# A nanobody against a Bacillus cereus group-specific protein

The surface this nanobody covers is a helix, a neighboring stretch of strands and the loops around them, with hydrophobic side chains set among polar and charged ones. It belongs to a group-specific protein from the Bacillus cereus group.

Target sequence: MEIEALIVQPKEDVLICNLPCTLEVFEGVLGGNVSLMDLPYGYVLICKENKGKQINKVILKRNIEDTFIVVKKDGETGSVMGVKEEKDLLVDIFSKEHIVEEDFDVLVNVLC

Starting nanobody: EVQLVESGGGLVQAGGSLRLSCVASGIGANVDFMAWYRQPPGNERDWVATIIQDRTKYADSVKGRFTVSRDNAKNTLYLQMNSLEPEDTATYYCWDIITQIWGQGTLVTVSS

In silico complex, binder last:
């Protein structure tokens, strides 16, 4: 029912927390309707549909505005899943202001 | 079994202030992951603010005028509303993000 996720808010340290895996919870955390962006290795960025004015991160050459949530998605079913043992590596990745695809390569040794 | 009870609503003149309270009760109740919503007369429920532990986020329409706080010892969430406008007239609800439980609401009417 609950999943472990990262919450990444502008100018704040990355927060790891357990959240119910429901649309209403993600909407409540972000303050609006949500959309999804695929990331390397099956991770997913959940962000607000209506763009905020405050730039948070640049991820894969895209400006990501406002707070976002990082979770994992099952590549076959598309179901949202929690992050696991690699969560501290994810915190390191998402503590950067500019995140490129190669930054995710640290995950290869843990996931493979 | 967790219950949320809002209080502090009432009639106030434009430019005035009110402080709303939301008391969480029941076994395991806390106010670590909370949101405020409001429902203006004849309209849908709108997000107002979210607090996750010590991190806060506000809707643009209330930013700078409203402040969320909490008292963990009393399991109480607060919404301090300053510089109230007639457009702030609504029933205000607290929502526990983890349990997804709503309070019953407290009516705020701002007269011009």
């Amino acid at each position: 029912m609950e999943i472990e996720a990262l919450i990444v808010q502008p100018k704040e340290d990355v927060l790891i927390c357990n959240l119910p895996c429901t649309l209403e919870v993600f909407e409540g955390v972000l303050g609006g309707n949500v959309s999804l962006m695929d990331l390397p290795y099956g991770y997913v960025l959940i962000c607000k549909e209506n763009k905020g004015k405050q730039i948070n991160k640049v991820i894969l050459k895209r400006n990501i505005e406002d707070t976002f949530i990082v979770v994992k998605k099952d590549g076959e079913t598309g179901s949202v899943m929690g992050v696991k043992e690699e969560k501290d590596l994810l915190v390191d990745i998402f503590s950067k202001e500019h995140i490129v695809e190669e930054d995710f390569d640290v995950l290869v040794n843990v996931l493979c | 079994e967790v219950q949320l009870v809002e209080s502090g609503g009432g009639l106030v003149q434009a430019g005035g202030s009110l402080r709303l309270s939301c008391v969480a009760s029941g076994i395991g109740a806390n106010v670590d992951f909370m949101a405020w919503y409001r429902q203006p007369p004849g309209n849908e429920r709108d997000w107002v603010a979210t607090i996750i532990q010590d991190r806060t986020k506000y809707a643009d329409s209330v930013k700078g005028r409203f402040t969320v706080s909490r008292d963990n010892a009393k399991n109480t969430l607060y919404l301090q509303m300053n510089s109230l406008e007639p457009e702030d007239t609504a029933t205000y609800y607290c929502w526990d993000i983890i349990t997804q439980i709503w309070g019953q609401g407290t009516l705020v009417t701002v007269s011009s």

Numbering runs sequentially along each chain, without an antibody numbering scheme. Every structure here is computed, and every gain, loss or lack of change is an estimate from calculation, not a measurement.

At the outset, the binder's CDR3 lies against the target helix at E24, V25 and V29, while its CDR1 meets target C17 and L19. CDR2 reaches from target Q9 and L15 across to D66, and framework residue W47 rests on target G31. Each variant is built on and compared with the reference, the best design so far, which is initially the starting nanobody.

## CDR2 and CDR3 across the strands and helix

The first variant changes R to N at position 55, K to V at 57 and I to F at 98. Binder R55 hydrogen-bonds to the backbone of target D13 and lies against L15. K57 leans on target L30 and T67 and forms a salt bridge with D66, close to the like-charged K48, while I98 grazes target E2, N18, L19 and P20. The calculation strongly disfavors the combination and finds no reliable placement for it. Lost polar contacts or the added bulk of phenylalanine could be responsible, but the effects cannot be separated.

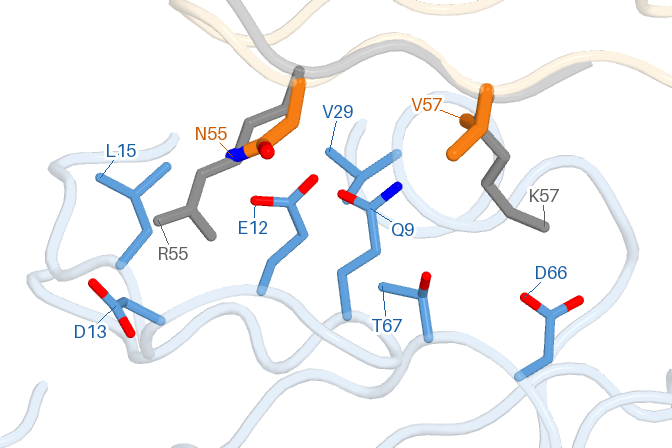
K57V and R55N overlaid on the earlier pose near target D13, L15 and D66, with old side chains gray, new ones orange and target residues blue. These views use one predicted model apiece and draw its polar contacts as dashes; the text counts only contacts that most of the models share.

Next come I to M at position 52, Q to K at 53 and W to A at 95. Binder I52 rests on target V29, Q53 brushes L15, and W95 covers E24 and V25. This variant is predicted to bind far more weakly, and its position is uncertain. Alanine leaves almost nothing of the tryptophan's broad face, a plausible cost, though the CDR2 replacements may contribute.

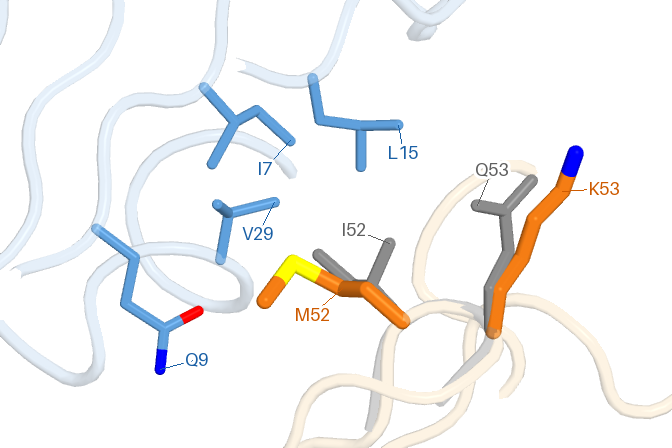
I52M and Q53K overlaid on the earlier pose, with target I7, Q9, L15 and V29.

A single replacement, I to E at position 98, alters the residue that skims target E2, N18, L19 and P20. It is predicted to be severely damaging, leaving no dependable binding arrangement. A carboxylate here would probably be repelled by target E2, or lose water beside L19 and P20 without gaining a partner. Even a lightly contacting position can restrict charge.

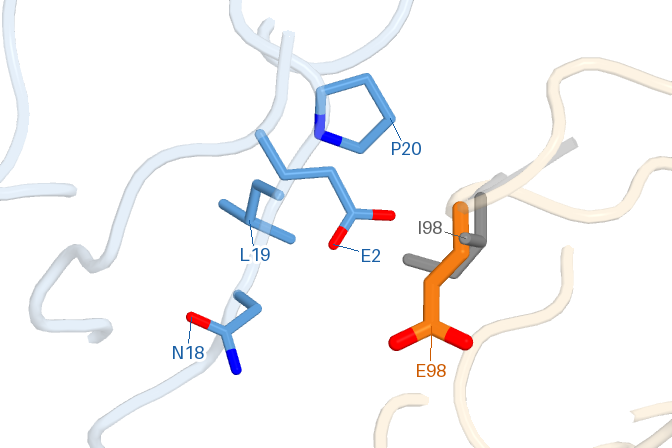
I98E beside target E2, N18, L19 and P20.

Another variant combines I to M at position 52, R to P at 55 and I to T at 98. The old residues meet the target at V29, at D13 and L15, and around N18, respectively. By the model, it is much less likely to bind, and no convincing complex emerges. Proline removes arginine's hydrogen-bonding groups and constrains the backbone, while methionine changes the shape offered to V29. Either might unsettle CDR2, but neither is isolated.

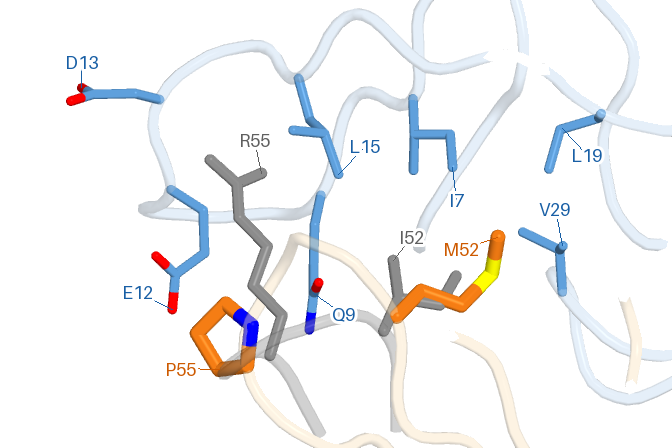
I52M and R55P overlaid on the earlier pose near target D13, L15 and V29.

The replacements now are Q to F at position 53, W to N at 95 and Q to Y at 100. Binder Q53 lightly contacts target L15, W95 lies over E24 and V25, and Q100 touches V25 and hydrogen-bonds to T22. The set is heavily disfavored by the calculation, which cannot settle on an orientation. Losing W95 is again a suspect, although the new aromatic rings might also fit poorly.

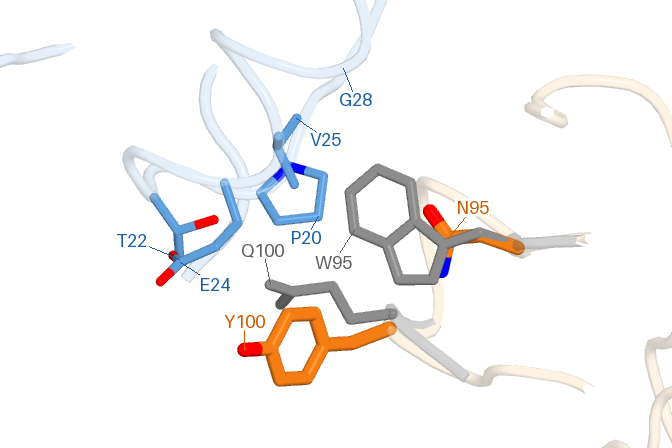
Q100Y and W95N overlaid on the earlier pose near target T22, E24 and V25.

## The hydrophobic surface from C17 to V29

Changing I to L at position 97 reshapes a side chain that sits against target V25 and V29. The replacement is predicted to be advantageous, and this variant becomes the reference. Leucine makes only light contact with target P20, V25, G28 and V29. It preserves the hydrophobic character while moving the branch away from the backbone, but the contacts do not explain the gain.

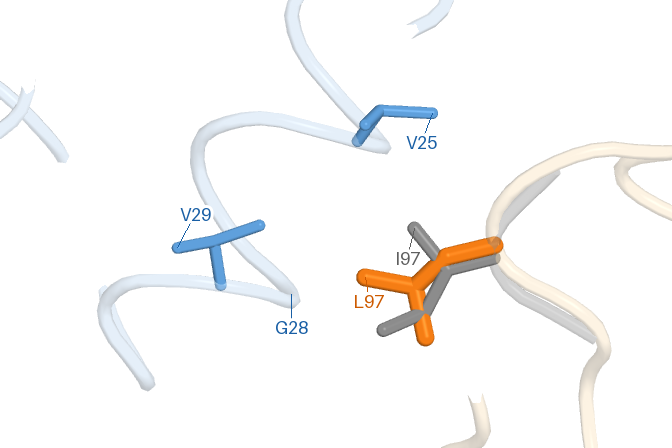
I97L against target V25, G28 and V29.

In CDR1, F to V at position 33 removes the ring lying on target C17 and L19. The model predicts that this is tolerated, with about the same result, so the reference keeps F33. Valine just reaches those residues, and binder L97 settles against target G28. An aromatic ring appears unnecessary here.

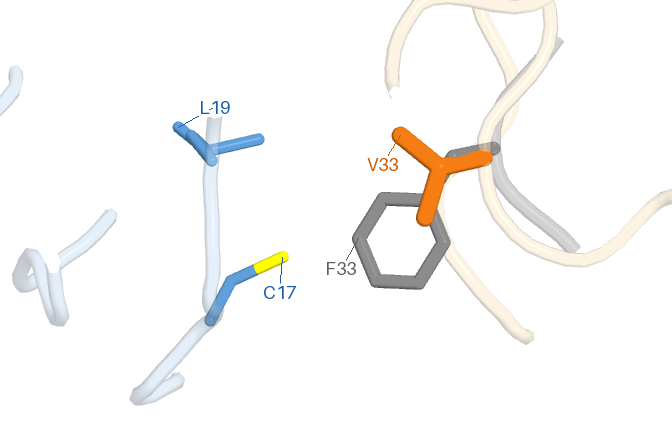
F33V beside target C17 and L19.

The following variant takes R to N at position 55, L to P at 97 and Q to Y at 100. Binder R55 contacts target D13 and L15, L97 skims P20 and the helix, and Q100 meets T22 and V25. Predicted binding is far weaker, with no trustworthy placement. Proline may distort CDR3, but N55 and Y100 have each appeared in another disfavored combination, so the cause stays open.

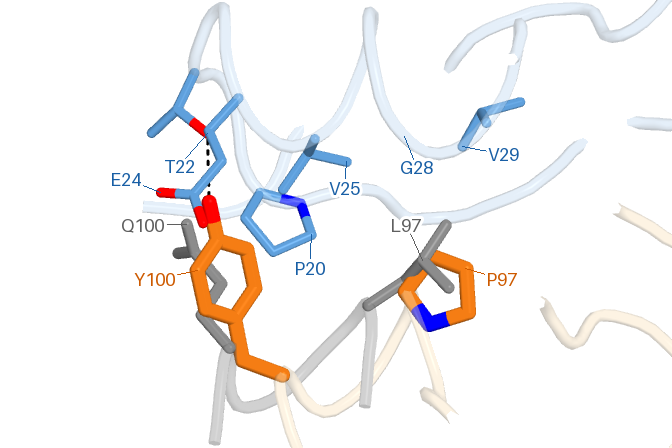
Q100Y and L97P near target P20, T22, V25 and V29.

Then come F to I at position 33, D to N at 54 and Q to T at 100. Binder F33 lies on target C17 and L19, D54 has no persistent partner, and Q100 contacts T22 and V25. The calculation favors this variant, and all three replacements pass into the reference.

Binder I33 now brushes target L15 and C17, N54 grazes E12, and T100 rests on P20. CDR2 also rearranges its contacts. Binder T50 meets target V29, and I52 lies against Q9 and hydrogen-bonds to it through its own backbone, while the bonds from binder R55 to D13 and from T56 to Q9 disappear. Removing a negative charge near E12 may help, as may threonine's compact fit on P20, but the credit belongs to the set.

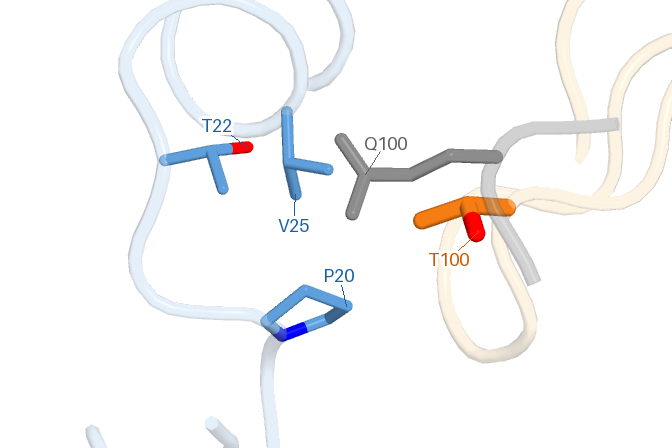
Q100T with target P20, T22 and V25.

## CDR2 between Q9, L15 and D66

Replacing I with T at position 52 affects a residue now nestled against target I7, Q9 and V29, with its backbone bonded to Q9. The predicted damage is large, and the binder no longer has a well-defined position. Threonine keeps the branching but is shorter and carries a hydroxyl, so it probably fills this largely hydrophobic site poorly. The earlier methionine variants are compatible with a need for isoleucine's shape, though they carried other changes.

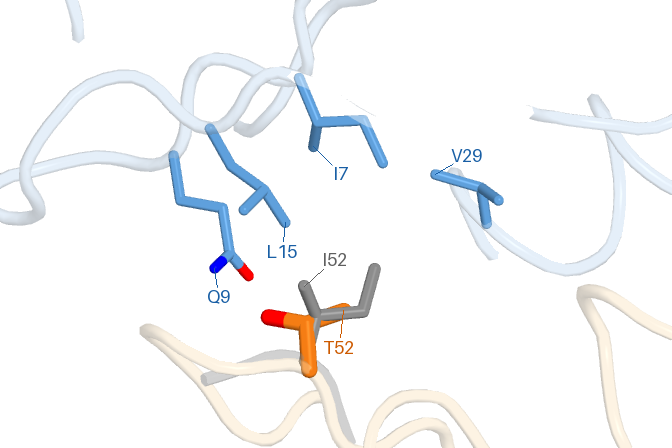
I52T overlaid on the earlier pose among target I7, Q9, L15 and V29.

K to T at position 57 removes a lysine that lies on target L30, hydrogen-bonds to its backbone and pairs with D66, near target K48. This variant is predicted to bind more tightly and becomes the reference. T57 itself makes no lasting contact, but binder R55 takes over the salt bridge to D66 and hydrogen-bonds to T67. The likely benefit is that D66 keeps a partner while repulsion from K48 is relieved. The earlier valine at 57 came with the loss of R55, which would have prevented this exchange.

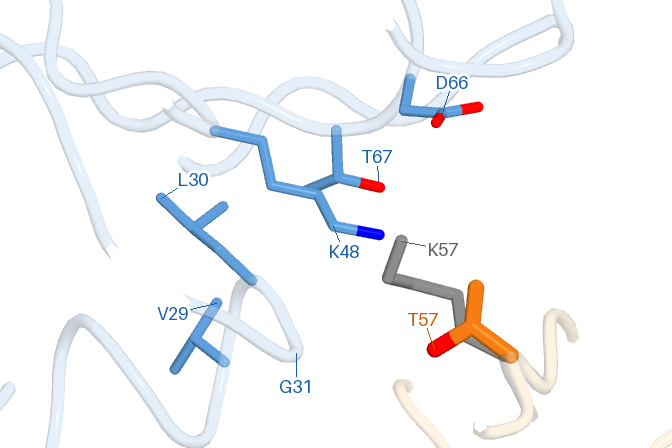
K57T near target L30, K48, D66 and T67.

With Q to G at position 53, the binder gives up a side chain that now leans on target L15. The calculation is essentially indifferent, and Q53 stays. Glycine has no steady contact with the target, suggesting that this contact with L15 contributes little.

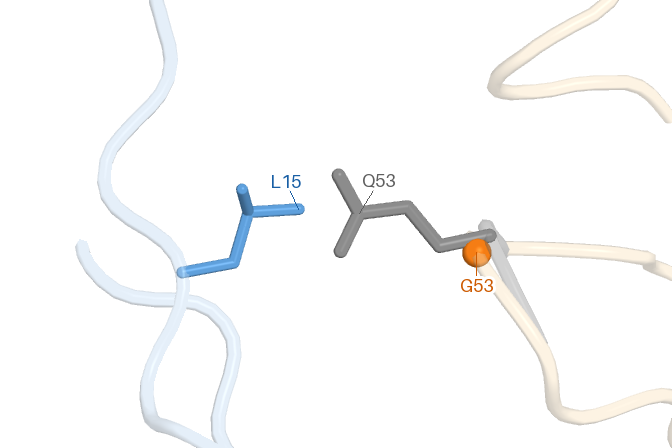
Q53G beside target L15.

## The helix face and the strand edge

W to R at position 95 exchanges the indole covering target E24 and V25 for a positive charge. The model makes this variant far less likely to bind. Arginine does form a salt bridge with E24, but the packing against the helix is lost. An exposed ion pair apparently cannot replace a broad aromatic surface, which also fits the results of the combinations containing alanine or asparagine here.

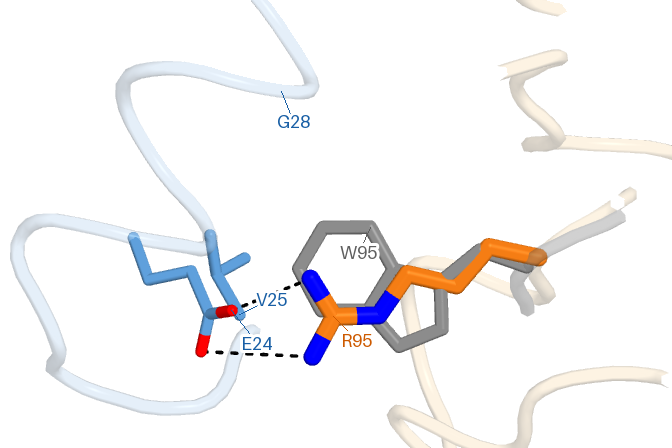
W95R against target E24, V25 and G28.

The next set is I to N at position 33, N to D at 54 and T to Q at 100, the latter two restoring starting residues. Binder I33 lightly touches target L15 and C17, N54 brushes E12, and T100 sits on P20. The calculation disfavors it by a wide margin.

N33 only grazes target C17, D54 has no stable partner, and Q100 returns to T22 and V25. Binder R55 gains hydrogen bonds to target Q9 and the D13 backbone, and I52 meets I7, but I52 loses its hold on Q9 and T50 leaves V29. Extra hydrogen bonds evidently do not guarantee a better prediction. A polar residue at 33, the restored acid or the shifted CDR2 could each be costly.

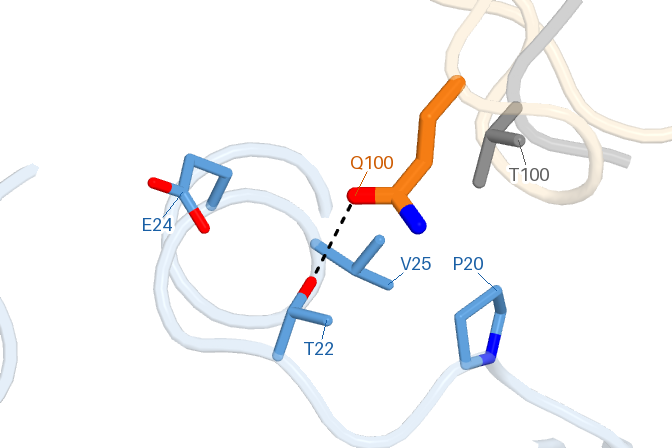
T100Q with target P20, T22, E24 and V25.

L to I at position 97 restores the original residue where leucine now presses on target G28 and V29. The replacement is predicted to be tolerated, with no clear change, and L97 is retained. Isoleucine keeps only the contact with V29. Leucine's earlier advantage therefore seems to depend on the surrounding residues.

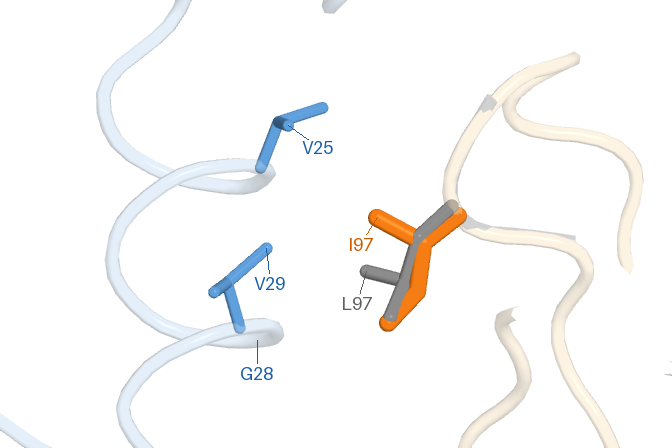
L97I against target V25, G28 and V29.

I to T at position 98, this time alone, changes a residue in glancing contact with target E2 and C17 through P20. Predicted binding is about the same, so I98 remains. Threonine skims nearly the same surface, while binder I33 settles on target C17, I52 meets I7 and Q53 hydrogen-bonds to Q9. Modest polarity seems acceptable where glutamate was not, which points to the CDR2 replacements as the trouble in the earlier combination containing T98.

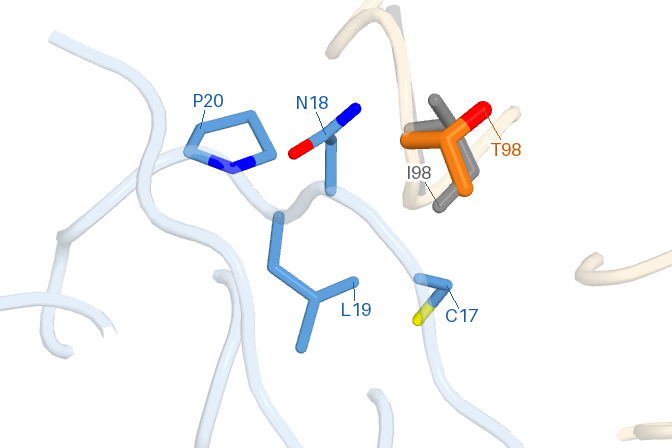
I98T beside target C17, N18, L19 and P20.

## The loops around P10 and D66

R to K at position 55 shortens a side chain that lies along target Q9 and P10, hydrogen-bonds to Q54 and T67, and pairs with D66. The calculation rates the two about equally, and the reference keeps R55. Lysine preserves only the contacts with Q9 and P10. Arginine's polar network may therefore be worth less than it looks, a caution against attributing the gain from T57 to the new salt bridge alone.

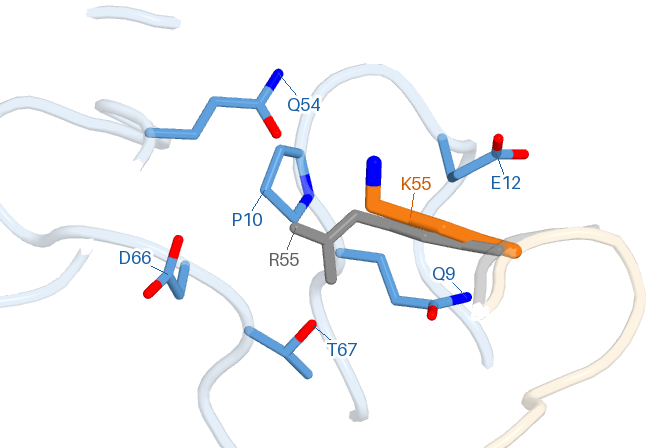
R55K among target Q9, P10, Q54, D66 and T67.

## What this surface wants

The best design overall carries I33, N54, T57, L97 and T100. It is favored far above the start, and its interface is modelled with confidence, although binder K63 sits near the like-charged target K53.

Final nanobody: EVQLVESGGGLVQAGGSLRLSCVASGIGANVDIMAWYRQPPGNERDWVATIIQNRTTYADSVKGRFTVSRDNAKNTLYLQMNSLEPEDTATYYCWDLITTIWGQGTLVTVSS

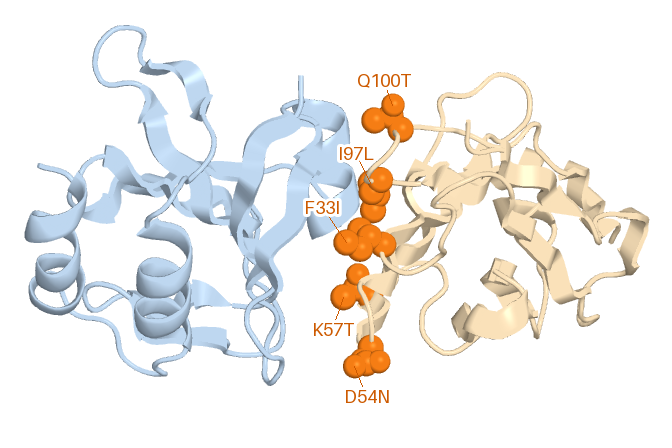
The final complex, with the target pale blue, the binder pale orange and side chains that differ from the start as orange spheres.

The predictions favor a hydrophobic grip on the target helix: tryptophan at binder position 95 over E24 and V25, and leucine or isoleucine at 97 against V29. Isoleucine at 52 suits the site between target Q9, I7 and V29. Binder W47 and T50 extend the contact over target G31, G28 and V29, though neither was varied.

Around this core, the calculations favor a long, positively charged side chain at binder position 55 along target Q9 and P10, with short, neutral threonine at 57. Isoleucine at 33, asparagine at 54 and threonine at 100 are favored as a group. Position 53 can lose its side chain, and 98 accepts isoleucine or threonine.

The clearest things to avoid, by the model, are glutamate at 98, threonine at 52 and trading W95 for a salt bridge. Prolines at 55 and 97 are suspect, but appear only in combinations.